# Side-chain swaps in a nanobody against a universal stress protein

The target is a universal stress protein from Halobacteria.

Target sequence: MYRVVLAIDGVEDRTRRAVSAVADLPEANAEVAVTILNVFEEFDAIDDSGGRVKSSDLFENYETPSSVELAQDLLDQHDIEWTFKREHGDPAEIILNTASDVDADAIVMAPGSRSPVGKVLFGSVTQGVLLDADQPVIVA

Starting nanobody, numbered sequentially along the chain: QVQLQESGGGLVQPGGSLRLSCAASGTILSQHSYGWYRQAPGKERELVASIKQRGGIKYAESVEGRFTISRDNVKNTLYLQMNSLKPEDTAMYYCRDRFDFSWGQGTQVTVSS

Co-folded model of the target and the binder:
């Protein structure tokens, strides 16, 4: 059994690319199990009125993004086994810890954008994961 | 630690019914896909029925219309209702957590006249 952490944010295009990368793995419907991971990013901010807004205060009402349902639907269409985890914290740290906790063989994620000349642009989360991962990282 | 315990097997005449149960512990039944499998003597273990986390159900063609998979998330238990049993349904029946690759010990179903 090949175990994958699939890091999903709120963007459908990135979700489709990430799931497609998983579906292209050899024998994905028979040999791959996916942990779908969505991370609600931690923050602590002061609003314009001087009030403090913490991500922990918002997380209790955090609804699962539609991109997660899309990932679940696409994985089901490919007959690929999955479970879902949502977490709150620093995205790169949570992704790396989850991969260790589930004994993942790989991490799959999609970059935020491509430059006009076709180069893939890595955000801070992707870069953090790439630098510290003990597993192969598949950047879709 | 995931543990799966099947029960409800036995000897039954053709046309009879049985209900198999699989009690799960160390996991939450609704978070993974589950299935019932069977293995007749000298044959490979085969999928009989599966249920996905969001309720999608599939049956082997040989049992469709006769068997019904279901789950009770409060009791954390998977079921297989088997009606109109035939001699060819004789096998050891297993439940499986398909995400965690966990098997139960099996329960024998024997259909004999």
């Amino acid at each position: 059994m090949y175990r994958v952490v699939l890091a999903i944010d709120g963007v459908e295009d990135r979700t489709r690319r990430a799931v497609s990368a998983v579906a292209d793995l050899p024998e994905a419907n028979a040999e791959v199990a996916v942990t779908i991971l969505n991370v609600f990013e931690e923050f602590d901010a002061i609003d314009d009125s001087g009030g403090r807004v913490k991500s922990s205060d918002l997380f209790e009402n955090y609804e699962t993004p539609s991109s997660v349902e899309l990932a679940q639907d696409l994985l089901d269409q490919h007959d690929i086994e999955w479970t879902f985890k949502r977490e709150h914290g620093d995205p790169a740290e949570i992704i790396l810890n989850t991969a260790s906790d589930v004994d993942a063989d790989a991490i799959v994620m999609a970059p935020g954008s491509r430059s006009p000349v076709g180069k893939v642009l890595f955000g801070s989360v992707t870069q953090g994961v790439l630098l510290d991962a003990d597993q192969p990282v598949i950047v879709a | 630690q995931v543990q799966l315990q099947e029960s409800g097997g036995g000897l039954v005449q053709p046309g009879g019914s049985l209900r198999l149960s699989c009690a799960a512990s160390g996991t939450i039944l609704s978070q993974h896909s589950y299935g019932w499998y069977r293995q007749a003597p000298g044959k490979e273990r085969e999928l009989v029925a599966s249920i996905k986390q969001r309720g999608g159900i599939k049956y082997a063609e040989s049992v469709e219309g006769r068997f019904t998979i279901s789950r009770d998330n409060v009791k954390n238990t998977l079921y297989l209702q088997m009606n109109s049993l035939k001699p060819e349904d004789t096998a050891m029946y297993y439940c499986r957590d398909r995400f965690d690759f966990s098997w139960g010990q099996g329960t024998q179903v024997t259909v004999s006249s």

All structures and outcomes here come from computational predictions assessed at the binding interface, not from measurements.

## 1. His32Phe/Phe99Val

The binder's His32, in CDR1, only grazes target Thr83. Its Phe99, in CDR3, lies against target Ala33, Val34, Glu81, Trp82 and Thr83, and makes a backbone hydrogen bond to target Arg3.

With both swapped, the variant ranks far worse than the starting design, which remains the parent, the best design so far and the base for the next variant. No reliable binding pose emerges. Valine may be too short to cover the patch under the ring, but the two swaps cannot be separated here.

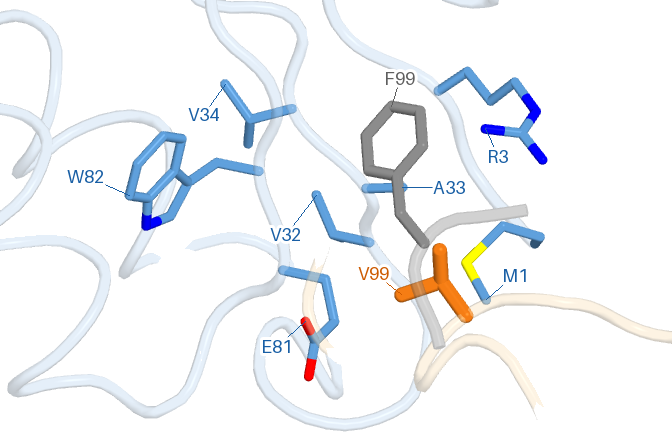
Phe99Val laid onto the parent's pose near target Ala33, Val34, Glu81 and Trp82, with the old side chain gray, the new one orange and target residues blue. These views use one predicted model apiece and draw its polar contacts as dashes; only those that persist from model to model count as bonds in the text.

## 2. Gly56Ile/Arg98Asn

In the binder, Gly56 of CDR2 has no consistent contact with the target, while Arg98 of CDR3 forms a salt bridge with target Glu81.

This variant ranks better and becomes the parent. Ile56 brushes target Asp76, Asn98 rests against Glu81, and the binder's Asp100 gains a salt bridge to target Arg3. Removing a positive charge from CDR3 may free Asp100 for that pairing, though either swap could account for the gain.

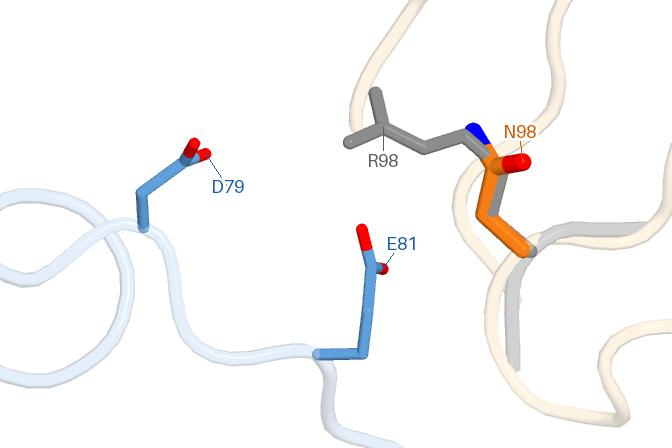
Arg98Asn beside target Asp79 and Glu81.

## 3. Lys52Arg

The binder's Lys52, in CDR2, makes a salt bridge with target Asp79. Arginine keeps the charge but spreads it over a flat guanidinium group.

The swap ranks better and is carried forward. Arg52 forms salt bridges with target Asp76, Asp79 and Glu81, leans on Asp76 and hydrogen-bonds to the backbone of target Ile80. Its longer reach and extra donors probably suit this acidic cluster, enough to outweigh losing the binder's Asn98 packing against Glu81 and its Asp100 bridge to target Arg3.

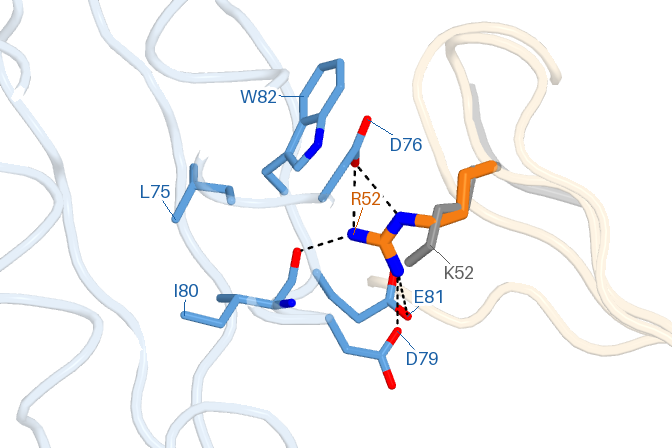
Lys52Arg among target Asp76, Asp79, Ile80 and Glu81.

## 4. Phe101Glu

Phe101, in the binder's CDR3, rests on target Met1. This swap trades an aromatic ring for a negative charge.

It ranks better, and Glu101 joins the parent. The glutamate still lies against Met1, and adds a hydrogen bond to that residue's backbone and a salt bridge with target Arg3. The target's N-terminal stretch seems to reward a polar partner, offering interactions that a phenyl ring leaves unused.

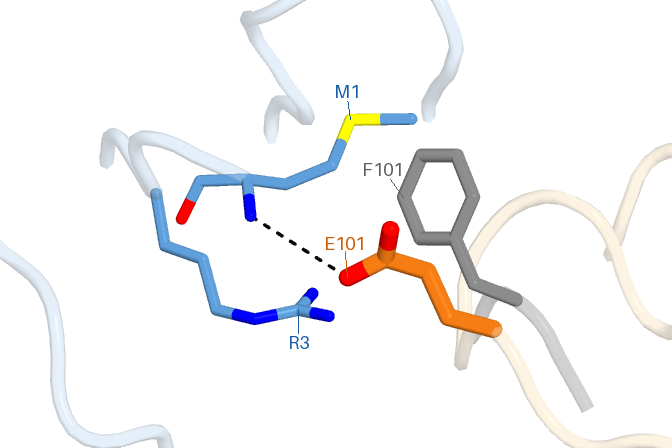
Phe101Glu next to target Met1 and Arg3.

## 5. His32Phe/Arg54Tyr

In the current parent, His32 hydrogen-bonds to target Thr83. The binder's Arg54, in CDR2, lies along target Gln72 and Trp82 and forms a salt bridge with target Asp73.

The pair ranks far worse and is dropped. The prediction cannot place this binder with confidence. Phenylalanine lacks histidine's hydrogen-bonding nitrogens and tyrosine lacks arginine's charge, so either loss, or both, could be responsible.

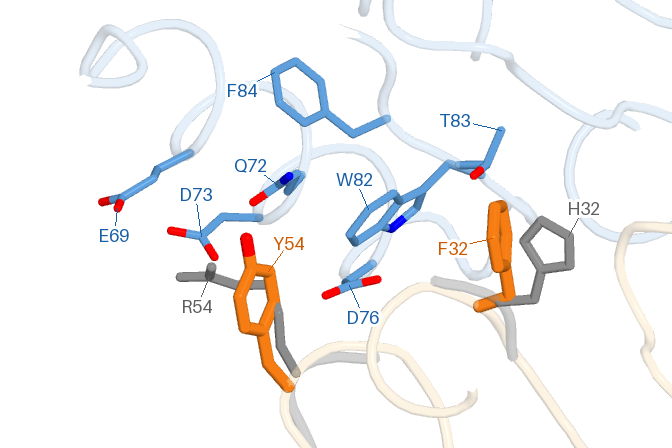
His32Phe/Arg54Tyr laid onto the parent's pose, with target Gln72, Asp73, Trp82 and Thr83.

## 6. Lys58Ile

The binder's Lys58, in CDR2, forms a salt bridge with target Asp79. Isoleucine is shorter, branched and uncharged.

The parent stays, as this variant ranks far worse and has no dependable pose. Although the binder's Arg52 also reaches Asp79 in the parent, the lysine's charge appears not to be redundant.

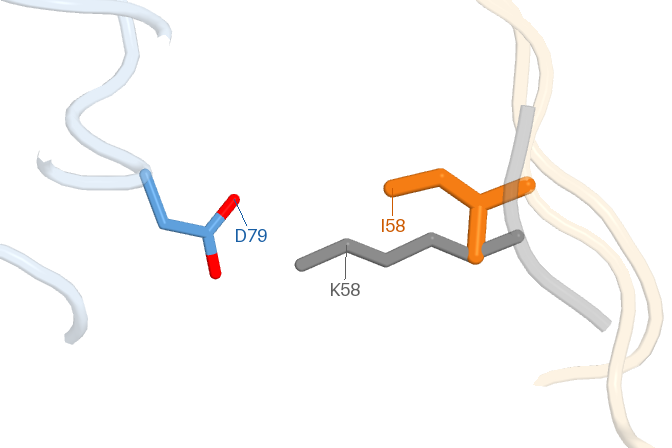
Lys58Ile with target Asp79.

## 7. Ser33Tyr

Ser33, in the binder's CDR1, hydrogen-bonds to target Glu81. Tyrosine also has a hydroxyl, at the far end of a ring.

This swap ranks far worse and is not kept. Its placement on the target is uncertain. A likely explanation is size: the ring would carry the hydroxyl past its partner and crowd the binder's other residues around Glu81.

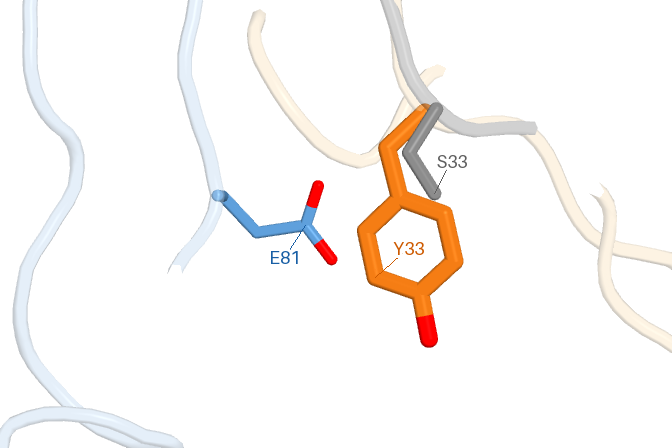
Ser33Tyr laid onto the parent's pose beside target Glu81.

## 8. His32Thr

Here the binder's His32, which hydrogen-bonds to target Thr83, is replaced on its own by a smaller polar residue.

Threonine ranks far worse, so histidine stays. Thr32 makes no lasting contact with the target, probably because it is too short to reach Thr83. Position 32 evidently matters by itself, which makes His32Phe a plausible contributor in variants 1 and 5 without proving it.

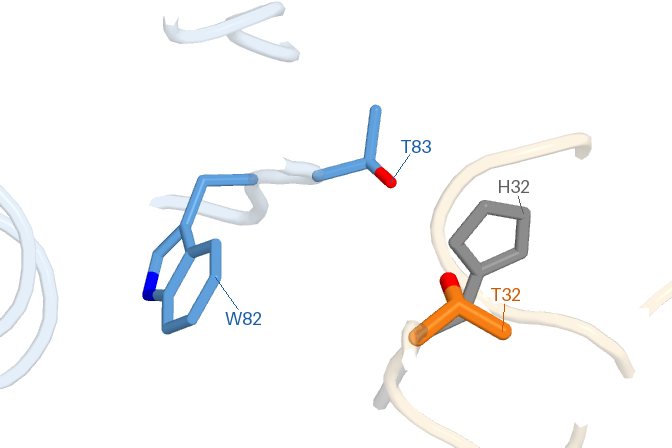
His32Thr near target Trp82 and Thr83.

## 9. Arg54Lys

The binder's Arg54 pairs with target Asp73 and lies against target Gln72 and Trp82. Lysine offers the same charge on a slimmer side chain.

The two designs rank about the same, and the parent keeps arginine. Lys54 retains the Asp73 salt bridge and the Trp82 packing but no longer rests on Gln72. This suggests that a long, positive side chain is what counts here, and that the Gln72 contact adds little.

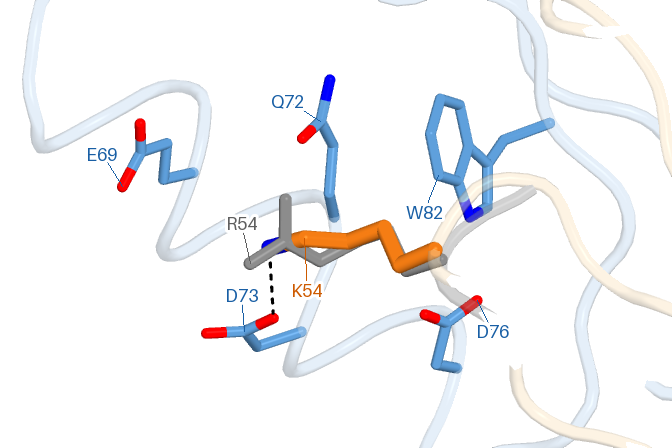
Arg54Lys with target Gln72, Asp73 and Trp82.

## 10. Asp100Glu

Asp100, in the binder's CDR3, has only a glancing contact with target Arg3 in this parent. Glutamate extends the acid by one methylene group.

The ranking is essentially unchanged, and the swap is not adopted. Glu100 likewise only skims Arg3, while the binder's Glu101 loses its salt bridge to that residue. Since this costs nothing evident, the bridge may be only part of what Glu101 contributes.

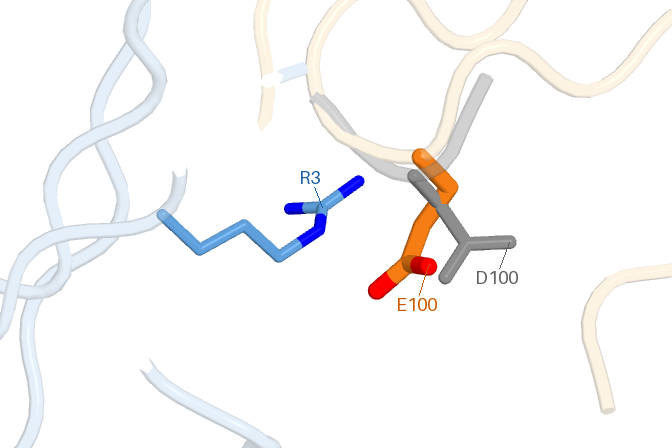
Asp100Glu beside target Arg3.

## 11. Phe99Leu

The binder's Phe99 covers target Ala33, Val34, Glu81, Trp82 and Thr83, with its backbone hydrogen-bonded to target Arg3. Leucine is also hydrophobic, but smaller and not flat.

Against the parent it ranks far worse, and it is set aside. Leu99 keeps the backbone bond and most of the packing, but loses Val34, and the binder's Glu101 loses its bridge to Arg3. These modest changes only partly explain so large a drop. The broad ring probably fits this strand surface more closely.

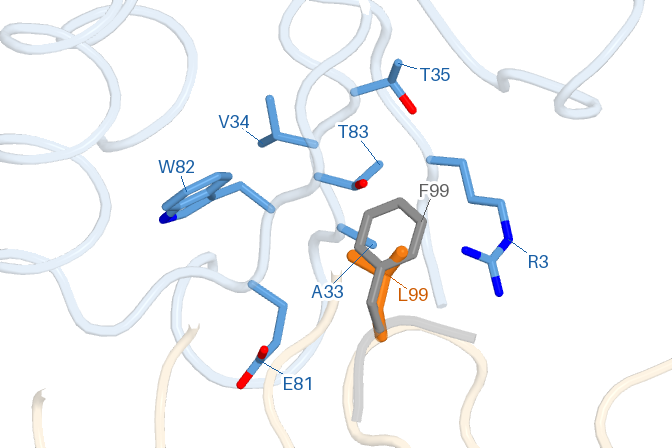
Phe99Leu with target Arg3, Ala33, Val34, Glu81, Trp82 and Thr83.

## 12. Arg54Phe/Asn98Ser

The binder's Arg54 bridges to target Asp73 and contacts target Gln72 and Trp82, whereas its Asn98 now just brushes target Met1 and Glu81.

Together the swaps rank far worse, leaving the parent in place. No trustworthy pose is found. Loss of the charge at position 54 would fit both the tolerated lysine and variant 5, but neither aromatic swap there is tested alone, and Ser98 may share the blame.

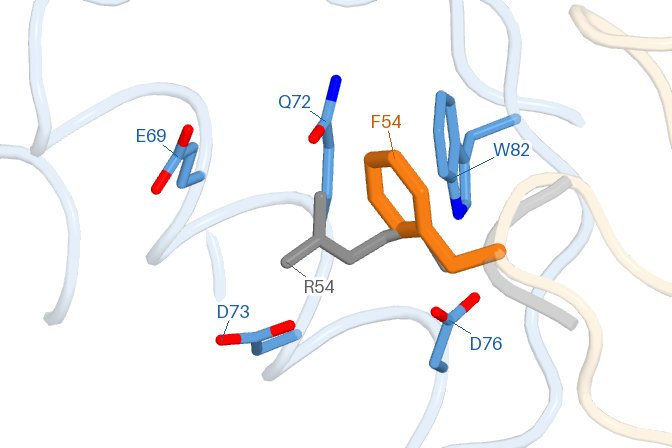
Arg54Phe laid onto the parent's pose near target Gln72, Asp73 and Trp82.

## 13. Glu101Arg

The binder's Glu101 rests on target Met1, hydrogen-bonds to its backbone and forms a salt bridge with target Arg3. Arginine reverses the charge.

The reversal ranks far worse and is discarded. Arg101 still touches Met1 but now hydrogen-bonds to the backbone of target Ala30. The salt bridge is gone, as is the backbone bond from the binder's Phe99 to Arg3. Repulsion between the arginines likely disturbs this edge of the interface.

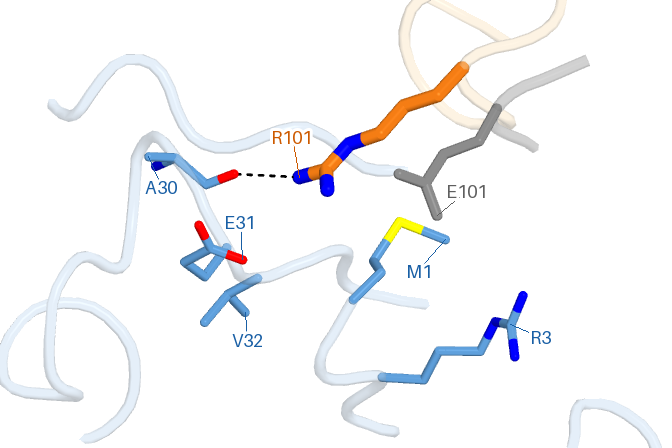
Glu101Arg with target Met1, Arg3 and Ala30.

## 14. Asn98Ile/Phe99Leu

These swaps affect neighbors in the binder's CDR3. Asn98 lightly touches target Met1 and Glu81, and Phe99 spans the target patch around Ala33, Val34 and Trp82.

The variant ranks far worse, and neither swap is retained. It yields no convincing pose. Phe99Leu already causes a large drop alone, so the safe conclusion is that a hydrophobic neighbor at 98 does not rescue it.

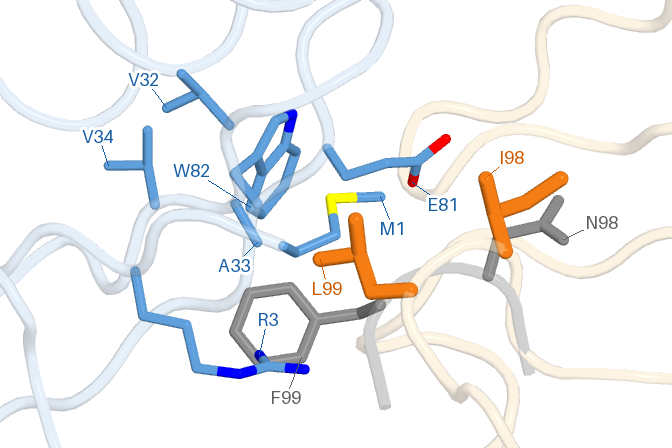
Asn98Ile/Phe99Leu laid onto the parent's pose, with target Met1, Ala33, Val34, Glu81 and Trp82.

## 15. Gln53Leu

Gln53, in the binder's CDR2, lies against target Trp82 and hydrogen-bonds to its backbone. Leucine has similar bulk but no side-chain amide.

Glutamine stays, because leucine ranks far worse. With no settled pose, there are no new contacts to read. The hydrogen bond is the probable loss, since leucine could cover the target's backbone without satisfying its polar groups.

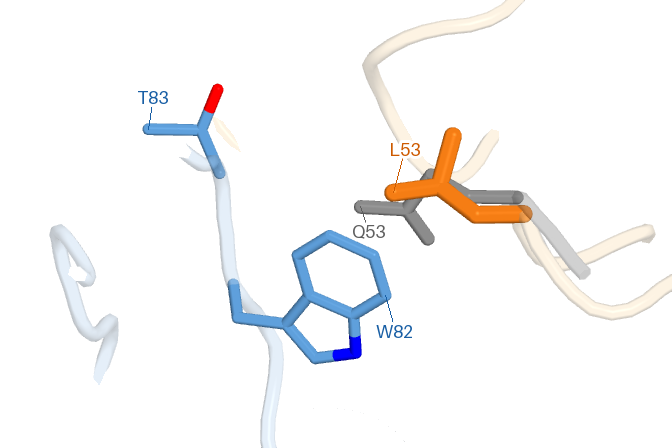
Gln53Leu laid onto the parent's pose beside target Trp82 and Thr83.

## 16. Arg52Pro

The binder's Arg52 forms salt bridges with target Asp76, Asp79 and Glu81 and a hydrogen bond to the backbone of target Ile80. Proline is compact, neutral and rigid.

This variant ranks far worse, and the parent stands. The binder cannot be positioned reliably. Proline can make none of arginine's side-chain bonds and may also distort CDR2, and either effect could explain the drop.

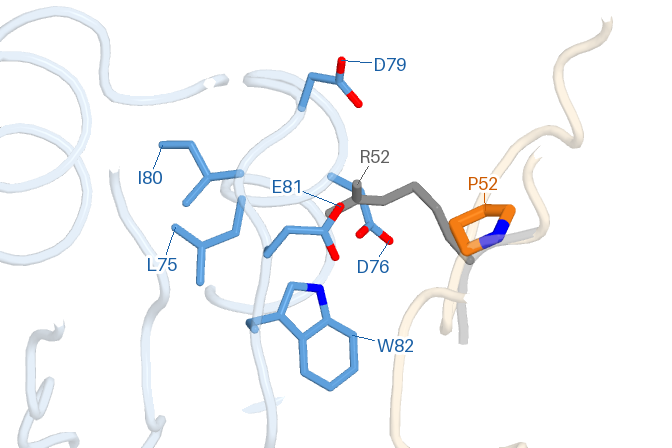
Arg52Pro laid onto the parent's pose among target Asp76, Asp79, Ile80 and Glu81.

## The resulting design and what the target wants

The best design overall is variant 4, carrying Lys52Arg/Gly56Ile/Arg98Asn/Phe101Glu. It ranks far better than the start, and its interface is predicted with confidence.

Final sequence: QVQLQESGGGLVQPGGSLRLSCAASGTILSQHSYGWYRQAPGKERELVASIRQRGIIKYAESVEGRFTISRDNVKNTLYLQMNSLKPEDTAMYYCRDNFDESWGQGTQVTVSS

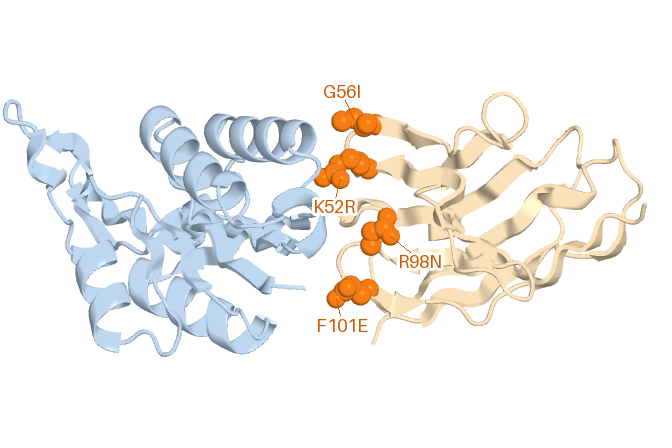
The whole final complex, with the target pale blue, the binder pale orange and the side chains that differ from the start as orange spheres.

The predictions favor a positively charged CDR2 facing the target's acidic helix and loop. Binder position 52 does best with arginine, which reaches target Asp76, Asp79 and Glu81. Position 54 accepts arginine or lysine opposite target Asp73, and position 58 favors lysine over isoleucine opposite Asp79.

Along the target's strands, the predictions favor closely fitting binder side chains: phenylalanine at 99 over the patch around target Val34 and Trp82, histidine at 32 for target Thr83, a small serine at 33 for nearby Glu81, and glutamine at 53 for the Trp82 backbone. Beside target Met1 and Arg3, they favor glutamate at binder position 101, while position 100 takes either acid. The binder's Ile56, which rests on target Asp76 in the final complex, and its Asn98 are supported only as a pair.

The predictions argue against removing CDR2's positive charges, putting a positive charge at 101, shrinking the ring at 99, or replacing the hydrogen-bonding residues with side chains that are shorter (32), bulkier (33) or nonpolar (53).